# A nanobody against the competence protein ComK

A lysine on one strand of Bacillus ComK offered its positive charge to two aspartates of a nanobody, beside an exposed strand edge that paired with the nanobody's CDR3 backbone. Every structure and outcome described here comes from computation, with nothing measured.

Target sequence: MNLKQIISSYVISPKTQALLPERHIDYCTKIVETDQTYYINTPILSLIEQACLEGYSTYEGRRAAVKHFTGYHKKIPIPIIPSQNIFAFPTLSPQQFDCCWLFPKHIQSIQPSPQNKTHSIVKMKNNQILLIKQSYNILRKQMHRSAFTMVIQRDRASIHN

Starting nanobody: QVQLVESGGGLVQAGGSLRLSCAASGRDVLLAIMGWFRQAPGKEREFVAAINWYDNKKYYADSVKGRFTISRDNAKNTVYLQMNSLKPEDTAVYYCAADNVYHIGYYRPSYYDYWGQGTQVTVSS

Predicted complex (target, then binder):
Amino acid sequence: MNLKQIISSYVISPKTQALLPERHIDYCTKIVETDQTYYINTPILSLIEQACLEGYSTYEGRRAAVKHFTGYHKKIPIPIIPSQNIFAFPTLSPQQFDCCWLFPKHIQSIQPSPQNKTHSIVKMKNNQILLIKQSYNILRKQMHRSAFTMVIQRDRASIHN
Amino acid sequence: QVQLVESGGGLVQAGGSLRLSCAASGRDVLLAIMGWFRQAPGKEREFVAAINWYDNKKYYADSVKGRFTISRDNAKNTVYLQMNSLKPEDTAVYYCAADNVYHIGYYRPSYYDYWGQGTQVTVSS
């Protein structure tokens, strides 16, 4: 039997690379960090919501603001810790079980899977590789949308200085 | 949701060869890495070999380098371990392992979500 690091609570940090769904009786989320992998019985969207509350605002409020300023309607990228350039985007509708959340700060490149063009290979800057059930074109778009969201966040922060 | 089934273990004399197979099956199989670990009686499970499914890069423990070869059949989602020049020290239960993430620490068992039940390899002197 292998020793997995099953934890009871988790706060998204600069080391968080991805949140991946897991179908298991004891946990439902795989947390991929730069140096470690954790497992938790907390849904992915709940972890995102908790991370937003750590910054004294709700996920829904952040989503609404991004929607307002970008015009995006689905799979909206979310500022998580914007002061540290930590943003995340969903690979599907966040309500879907198979939805993954990826952190673009850690992503080096994305390529189509040669075996299934509806899947992608995501290479992290530390050379970790994730297989994601979403097309290259959609993930590339999400990378661009996350970058634009970051620029708008930065511009609005400078207005209030 | 992924099941791993090993085969090919058995009893062999020192200097002999065995070939292990591990087939992955299940719904929505995502393989970034597949490999082999082994556990001798009274010892911790140790890394043997792995193959990165994306770039076909292969990794070996120092103790088996030059004697064991890992390979794959992508069409069958199957990995093989060719074990040559077997020694009594190679006697162990061999476990197939797989994950949907390739980690730099591929030699650590904790980075693999899916495991087979193991197949016994016994090398007699």
């Amino acid at each position: 039997m292998n020793l997995k690091q099953i934890i009871s609570s988790y706060v998204i940090s600069p080391k968080t690379q991805a949140l991946l769904p897991e179908r298991h009786i004891d946990y439902c989320t795989k947390i991929v960090e730069t140096d470690q992998t954790y497992y938790i019985n907390t849904p992915i969207l709940s972890l995102i919501e908790q991370a937003c509350l750590e910054g004294y605002s709700t996920y829904e409020g952040r989503r609404a603001a991004v929607k307002h300023f970008t015009g995006y309607h689905k799979k909206i990228p979310i500022p998580i810790i914007p002061s540290q350039n930590i943003f995340a985007f969903p690979t599907l509708s966040p309500q879907q079980f198979d939805c993954c959340w990826l952190f673009p700060k850690h992503i080096q490149s994305i390529q189509p899977s040669p075996q299934n063009k509806t899947h992608s290979i995501v290479k992290m800057k530390n050379n970790q590789i994730l297989l994601i059930k979403q097309s290259y074109n959609i993930l590339r778009k999400q990378m661009h949308r996350s970058a634009f969201t970051m620029v708008i966040q930065r511009d609005r922060a400078s207005i209030h200085n | 949701q992924v099941q791993l089934v090993e085969s090919g273990g058995g009893l062999v004399q020192a200097g002999g060869s065995l070939r292990l197979s591990c087939a992955a099956s299940g719904r929505d199989v995502l393989l970034a890495i597949m490999g082999w670990f082994r556990q001798a009686p009274g010892k911790e499970r140790e890394f043997v070999a792995a193959i990165n499914w994306y770039d076909n890069k292969k990794y070996y423990a120092d103790s088996v380098k030059g004697r064991f070869t890992i390979s794959r059949d992508n069409a069958k989602n199957t990995v093989y371990l060719q074990m040559n020049s077997l020694k009594p020290e190679d006697t162990a239960v061999y476990y197939c392992a797989a994950d949907n993430v390739y980690h730099i620490g591929y030699y650590r068992p904790s980075y693999y979500d899916y495991w087979g039940q193991g197949t016994q390899v016994t090398v007699s002197s």

Numbering runs sequentially along each chain, without antibody conventions. That lysine was the target's Lys30, its partners were the binder's Asp99 and Asp113, and the strand edge ran from target Ile129 to Leu131. Each candidate carried one or more swaps in the binder and was compared with the reference, the best design up to that point.

## The flanking loops

The first candidate changed Ile104 to Thr in CDR3 and was predicted to bind about as well as the starting design. Isoleucine had rested against target Asn126, whereas threonine met Asn127. This polar turn apparently tolerated either branched side chain, and the reference stood.

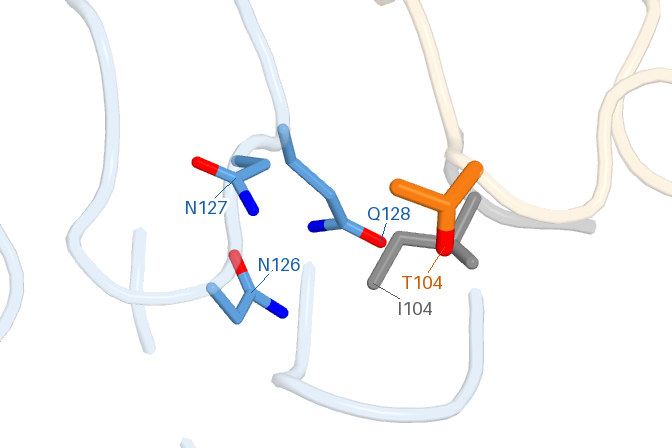
Ile104 to Thr near target Asn126, Asn127 and Gln128, with the old side chain gray, the new one orange and target residues blue. Dashes in these pictures mark polar contacts in a single prediction; some don't hold up in repeat predictions, and the text doesn't count them.

Leu30 to His, in CDR1, was expected to give a weaker binder. Leucine had lain against target His119, Leu131 and Lys133. Histidine added a hydrogen bond to His119 but lost Lys133, and the new bond may not have repaid the cost of placing a polar ring against Leu131.

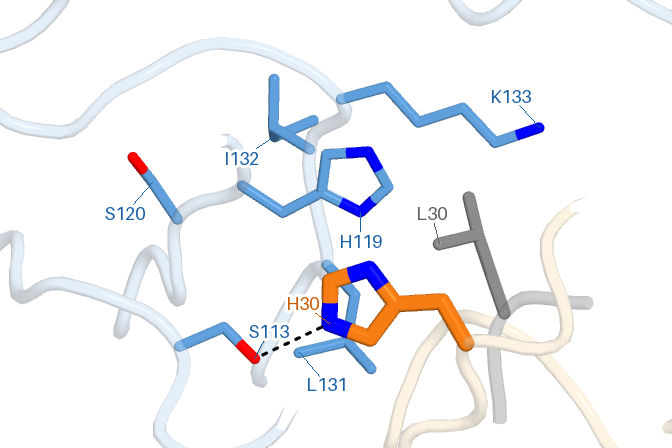
Leu30 to His beside target His119, Leu131 and Lys133.

## Around the target's Lys30

A candidate combining Asp99 to Val, Asn100 to Asp and Tyr114 to Leu was predicted to bind far worse, and yielded no reliable model of the complex. Asp99 had formed a salt bridge with target Lys30 and Asn100 a hydrogen bond to it, while Tyr114 only grazed target Glu22. Losing the salt bridge was a plausible cause, although the swaps were not separated.

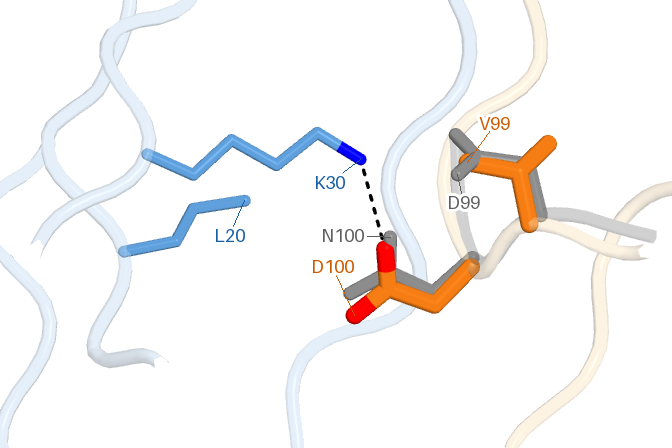
Asn100 to Asp and Asp99 to Val near target Leu20 and Lys30.

With Ala32 to Ile, Asn100 to Tyr and Tyr111 to Phe, the nanobody was expected to be a much stronger binder. Ile32 reached target Ile129 as well as Leu131. Tyr100 kept the backbone bond to Leu131, gave up asparagine's hydrogen bond to Lys30, lay against target Leu20 and Lys30, and hydrogen-bonded to Glu22. Phe111 stayed against target Gln36 and Thr37 without tyrosine's bond to the Asp35 backbone, and binder Asp28 lost its packing against Lys133. Greater nonpolar burial probably helped, but the credit belonged to the trio, which became the reference.

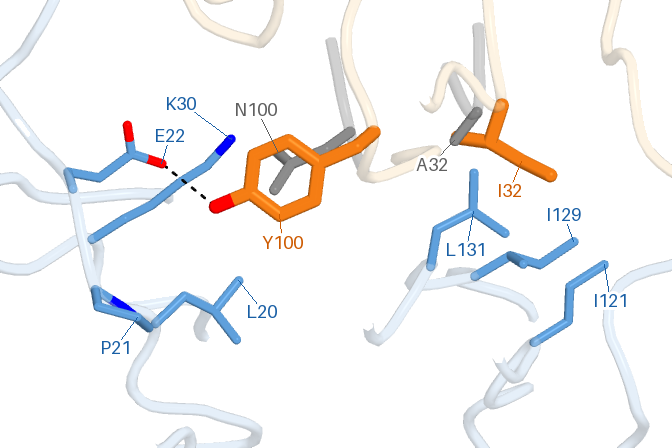
Asn100 to Tyr and Ala32 to Ile among target Leu20, Glu22, Lys30, Ile129 and Leu131.

## The periphery and the strand edge

Val29 to Ser left predicted binding essentially unchanged. Neither side chain made lasting contact with ComK, and the swap was not kept.

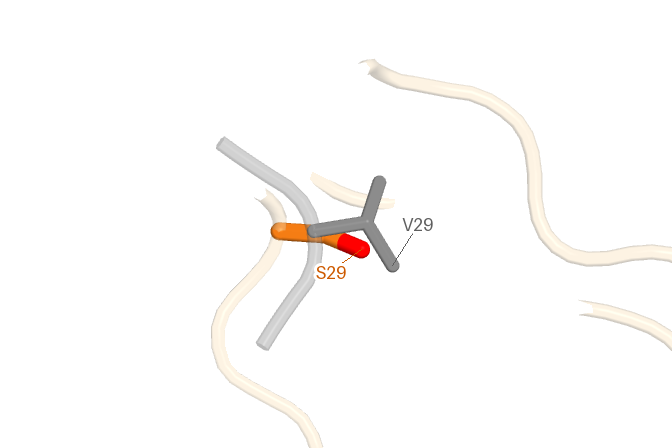
Val29 to Ser, with no target residue close enough to draw.

Val29 to Ser together with Lys58 to Thr and Tyr106 to Pro was predicted to bind worse. None of these positions touched the target steadily, yet binder Phe111 lost its hold on target Gln36 and Thr37. Proline restricts the backbone and might have reshaped CDR3, though this was not tested alone.

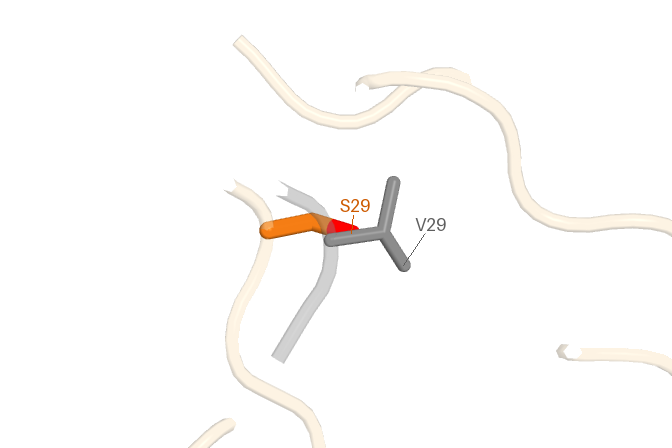
Val29 to Ser in the three-swap candidate, with no target residue in drawing range.

The combination of Val29 to Ser, Tyr54 to Asp and Tyr102 to Phe was expected to be a much weaker binder. Position 29 remained out of contact, and Phe102 preserved both the packing and the backbone bond with target Ile129. In CDR2, however, Tyr54 had hydrogen-bonded to target Gln111 and covered it and Ile121, whereas aspartate merely brushed Ile121 and Ile129. A short, charged side chain on this largely nonpolar surface was the likeliest culprit.

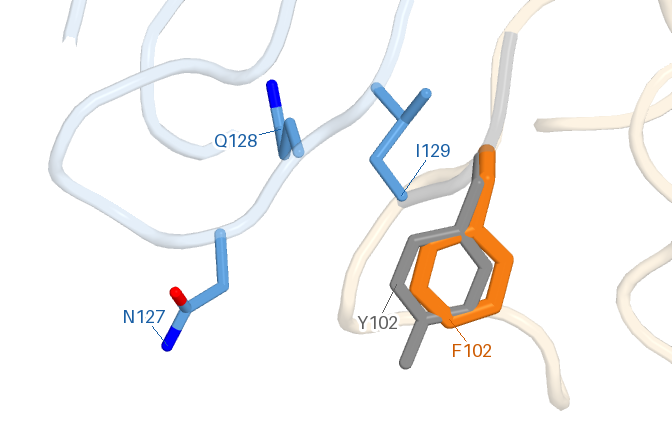
Tyr102 to Phe beside target Asn127, Gln128 and Ile129.

The next candidate joined Tyr102 to Phe with Gly105 to Lys and Ser110 to Gln, and was predicted to bind better. Phe102 again kept its contacts with Ile129, Lys105 came just within reach of target Asp35, and Gln110 settled against target Leu3, which serine had scarcely met. Binder Tyr100 also gained packing against Glu22. These small additions may have acted together, and all three swaps were carried forward.

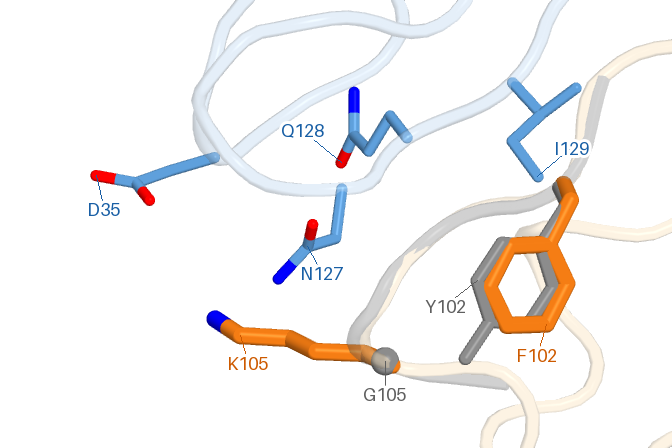
Tyr102 to Phe and Gly105 to Lys near target Asp35, Gln128 and Ile129.

Ile33 to Gly, on its own, was expected to make a stronger binder. Neither residue had a steady target contact, so the effect seemed indirect. Neighboring Ile32 gained packing against target Ile121 and Leu131, while binder Tyr54 lost its hydrogen bond to Gln111 and gained contact with target Lys123. Glycine may have let the loops settle more closely, and this candidate became the reference.

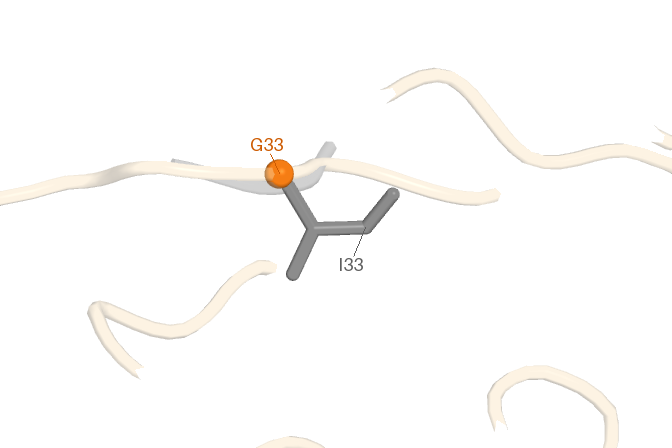
Ile33 to Gly, with no target residue near enough to show.

## The central strands and their surroundings

Val101 to Ala was predicted to bind far worse. Valine had touched both Val32 and Leu130 of the target, but alanine reached only Leu130. Binder Leu30 also slid from target His119 and Leu131 toward Gln115, Tyr54 left Gln111, and binder Trp53 met target Pro114 and Ile121. Underfilling one hydrophobic spot appeared to shift the wider interface.

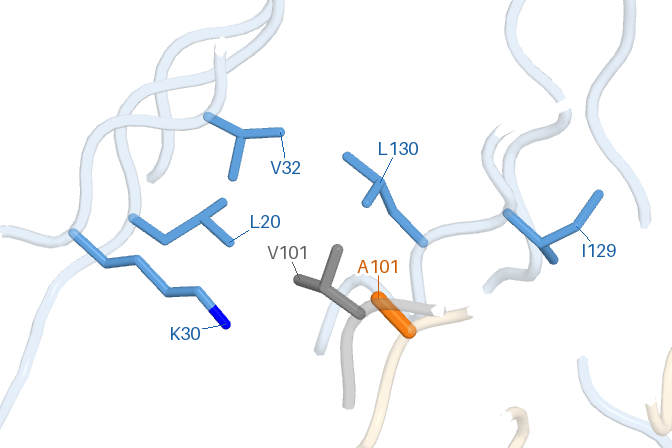
Val101 to Ala among target Leu20, Lys30, Val32 and Leu130.

A much weaker binder was also expected from Phe102 to Leu, Gln110 to Val and Asp113 to Trp, for which no dependable pose emerged. Phe102 had paired its backbone with Ile129, and Gln110 had touched Leu3. Asp113, despite sitting near the like-charged target Glu22, had made a salt bridge with Lys30 and a hydrogen bond to target Tyr39. Tryptophan could not supply that charge, a possible but unisolated cause.

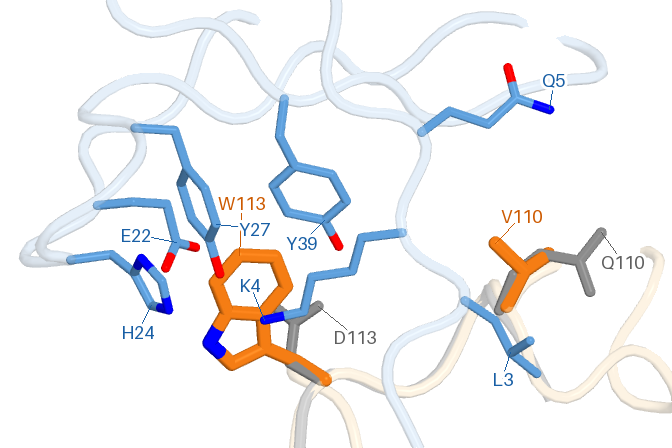
Asp113 to Trp and Gln110 to Val, laid onto the reference pose near target Leu3, Glu22 and Tyr39.

The candidate with Val101 to Gln was predicted to bind far worse. Like alanine, glutamine kept target Leu130 but lost Val32. Binder Leu30 and Trp53 shifted as before, and Tyr100 came away from Leu20. Since a smaller side chain and a longer, polar one both fared badly, the spot seemed to favor valine's compact, branched hydrocarbon.

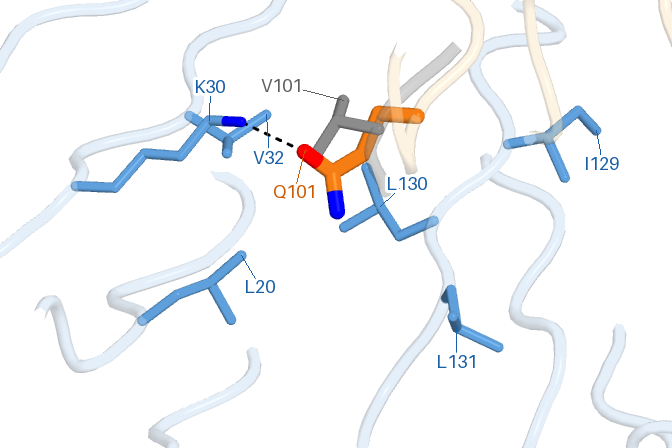
Val101 to Gln among target Leu20, Val32, Leu130 and Leu131.

Asp28 to Trp, Asp99 to Trp and Ile104 to His together were expected to weaken binding greatly, and the complex could not be modelled with confidence. Asp28 had only skimmed Lys133, but Ile104 had lined target Asn126 to Gln128, bonding to Gln128 through its backbone. The Asp99 salt bridge was again removed, which suggested its importance without proving it.

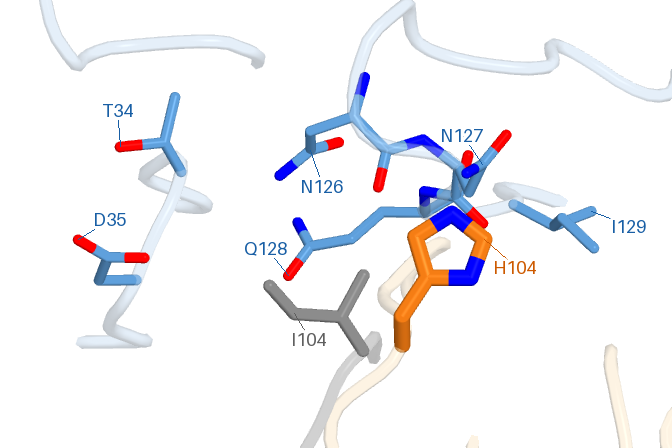
Ile104 to His, laid onto the reference pose near target Asp35, Asn126, Asn127 and Gln128.

Leu30 to Arg, Val101 to Arg and Ile104 to Ser gave a candidate predicted to bind far worse, with no trustworthy pose. The swaps replaced nonpolar side chains that had met, respectively, target His119 and Leu131, Val32 and Leu130, and the Asn126 turn. Arginine at 101 would have brought bulk and positive charge near Lys30, though any of the three could have contributed.

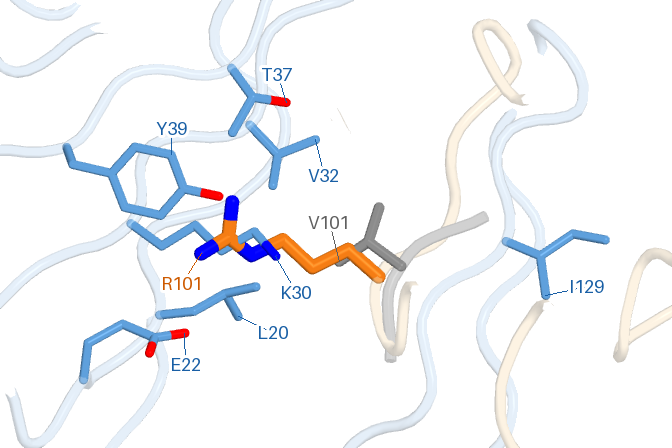
Val101 to Arg, laid onto the reference pose near target Glu22, Lys30, Val32 and Tyr39.

The candidate bearing Ile32 to Tyr, Asn52 to Val and Val101 to Glu was expected to be a far weaker binder, and its placement was likewise uncertain. Ile32 had nestled among target Ile121, Ile129 and Leu131, while Asn52 hardly reached Ile129. Tyrosine may have crowded that patch, and glutamate would have put a charge into valine's nonpolar seat.

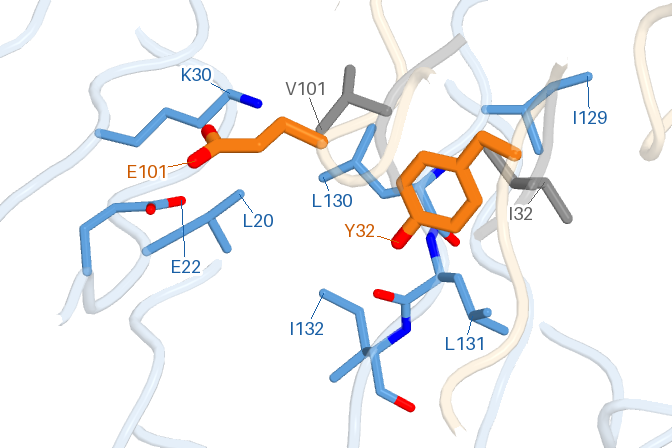
Val101 to Glu and Ile32 to Tyr, laid onto the reference pose near target Lys30, Ile129, Leu130 and Leu131.

Leu30 to Ile, Leu31 to Ile and Pro109 to Trp were together predicted to bind much like the reference. Ile30 kept target Leu131 and exchanged His119 for Lys133, while Ile31 only brushed Gln115 and Leu131. Trp109 touched Leu3 less than proline had, and binder Gln110 lost that contact. These outer positions seemed accommodating, and the reference was retained.

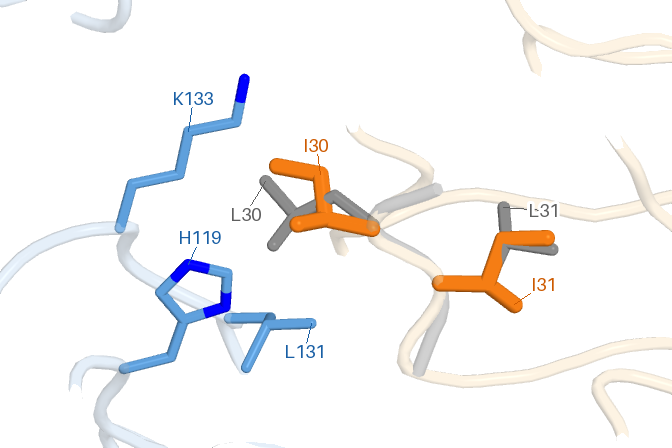
Leu30 to Ile and Leu31 to Ile near target His119, Leu131 and Lys133.

## The whole interface

The best design was the candidate that introduced Gly33, which also carried Ile32, Tyr100, Phe102, Lys105, Gln110 and Phe111. It was predicted to bind far better than the start, with a confidently modelled interface.

Final sequence: QVQLVESGGGLVQAGGSLRLSCAASGRDVLLIGMGWFRQAPGKEREFVAAINWYDNKKYYADSVKGRFTISRDNAKNTVYLQMNSLKPEDTAVYYCAADYVFHIKYYRPQFYDYWGQGTQVTVSS

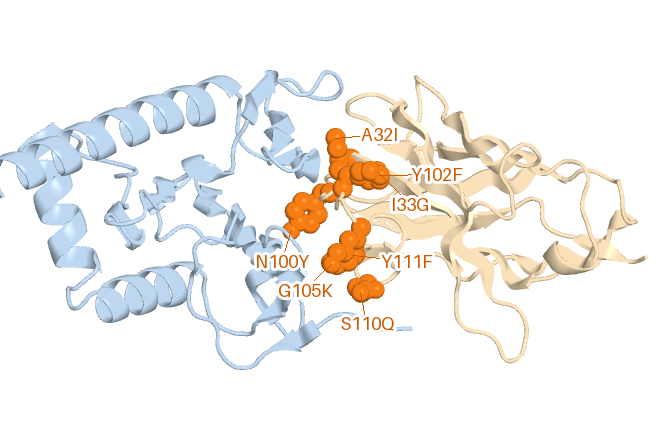
The final complex, with the target pale blue, the binder pale orange and the side chains that differ from the start as orange spheres.

The predictions favored a CDR3 whose positions 100 and 102 paired their backbones with target Leu131 and Ile129, with valine between them against target Val32 and Leu130. They favored aspartates at binder positions 99 and 113 for target Lys30, although these were only ever replaced alongside other swaps. The preferred designs also had Tyr100 across target Leu20, Glu22 and Lys30, with Ile32 and Tyr54 covering the nonpolar patch around target Ile121 and Ile129. Binder position 30 did best with an aliphatic side chain, and glycine outperformed isoleucine at 33.

The predictions argued against shrinking binder Val101 or making it polar, and less directly against removing either aspartate or putting charge on the hydrophobic patches. An added hydrogen bond did not guarantee better predicted binding, and close nonpolar fit around the paired strands appeared to be the better guide.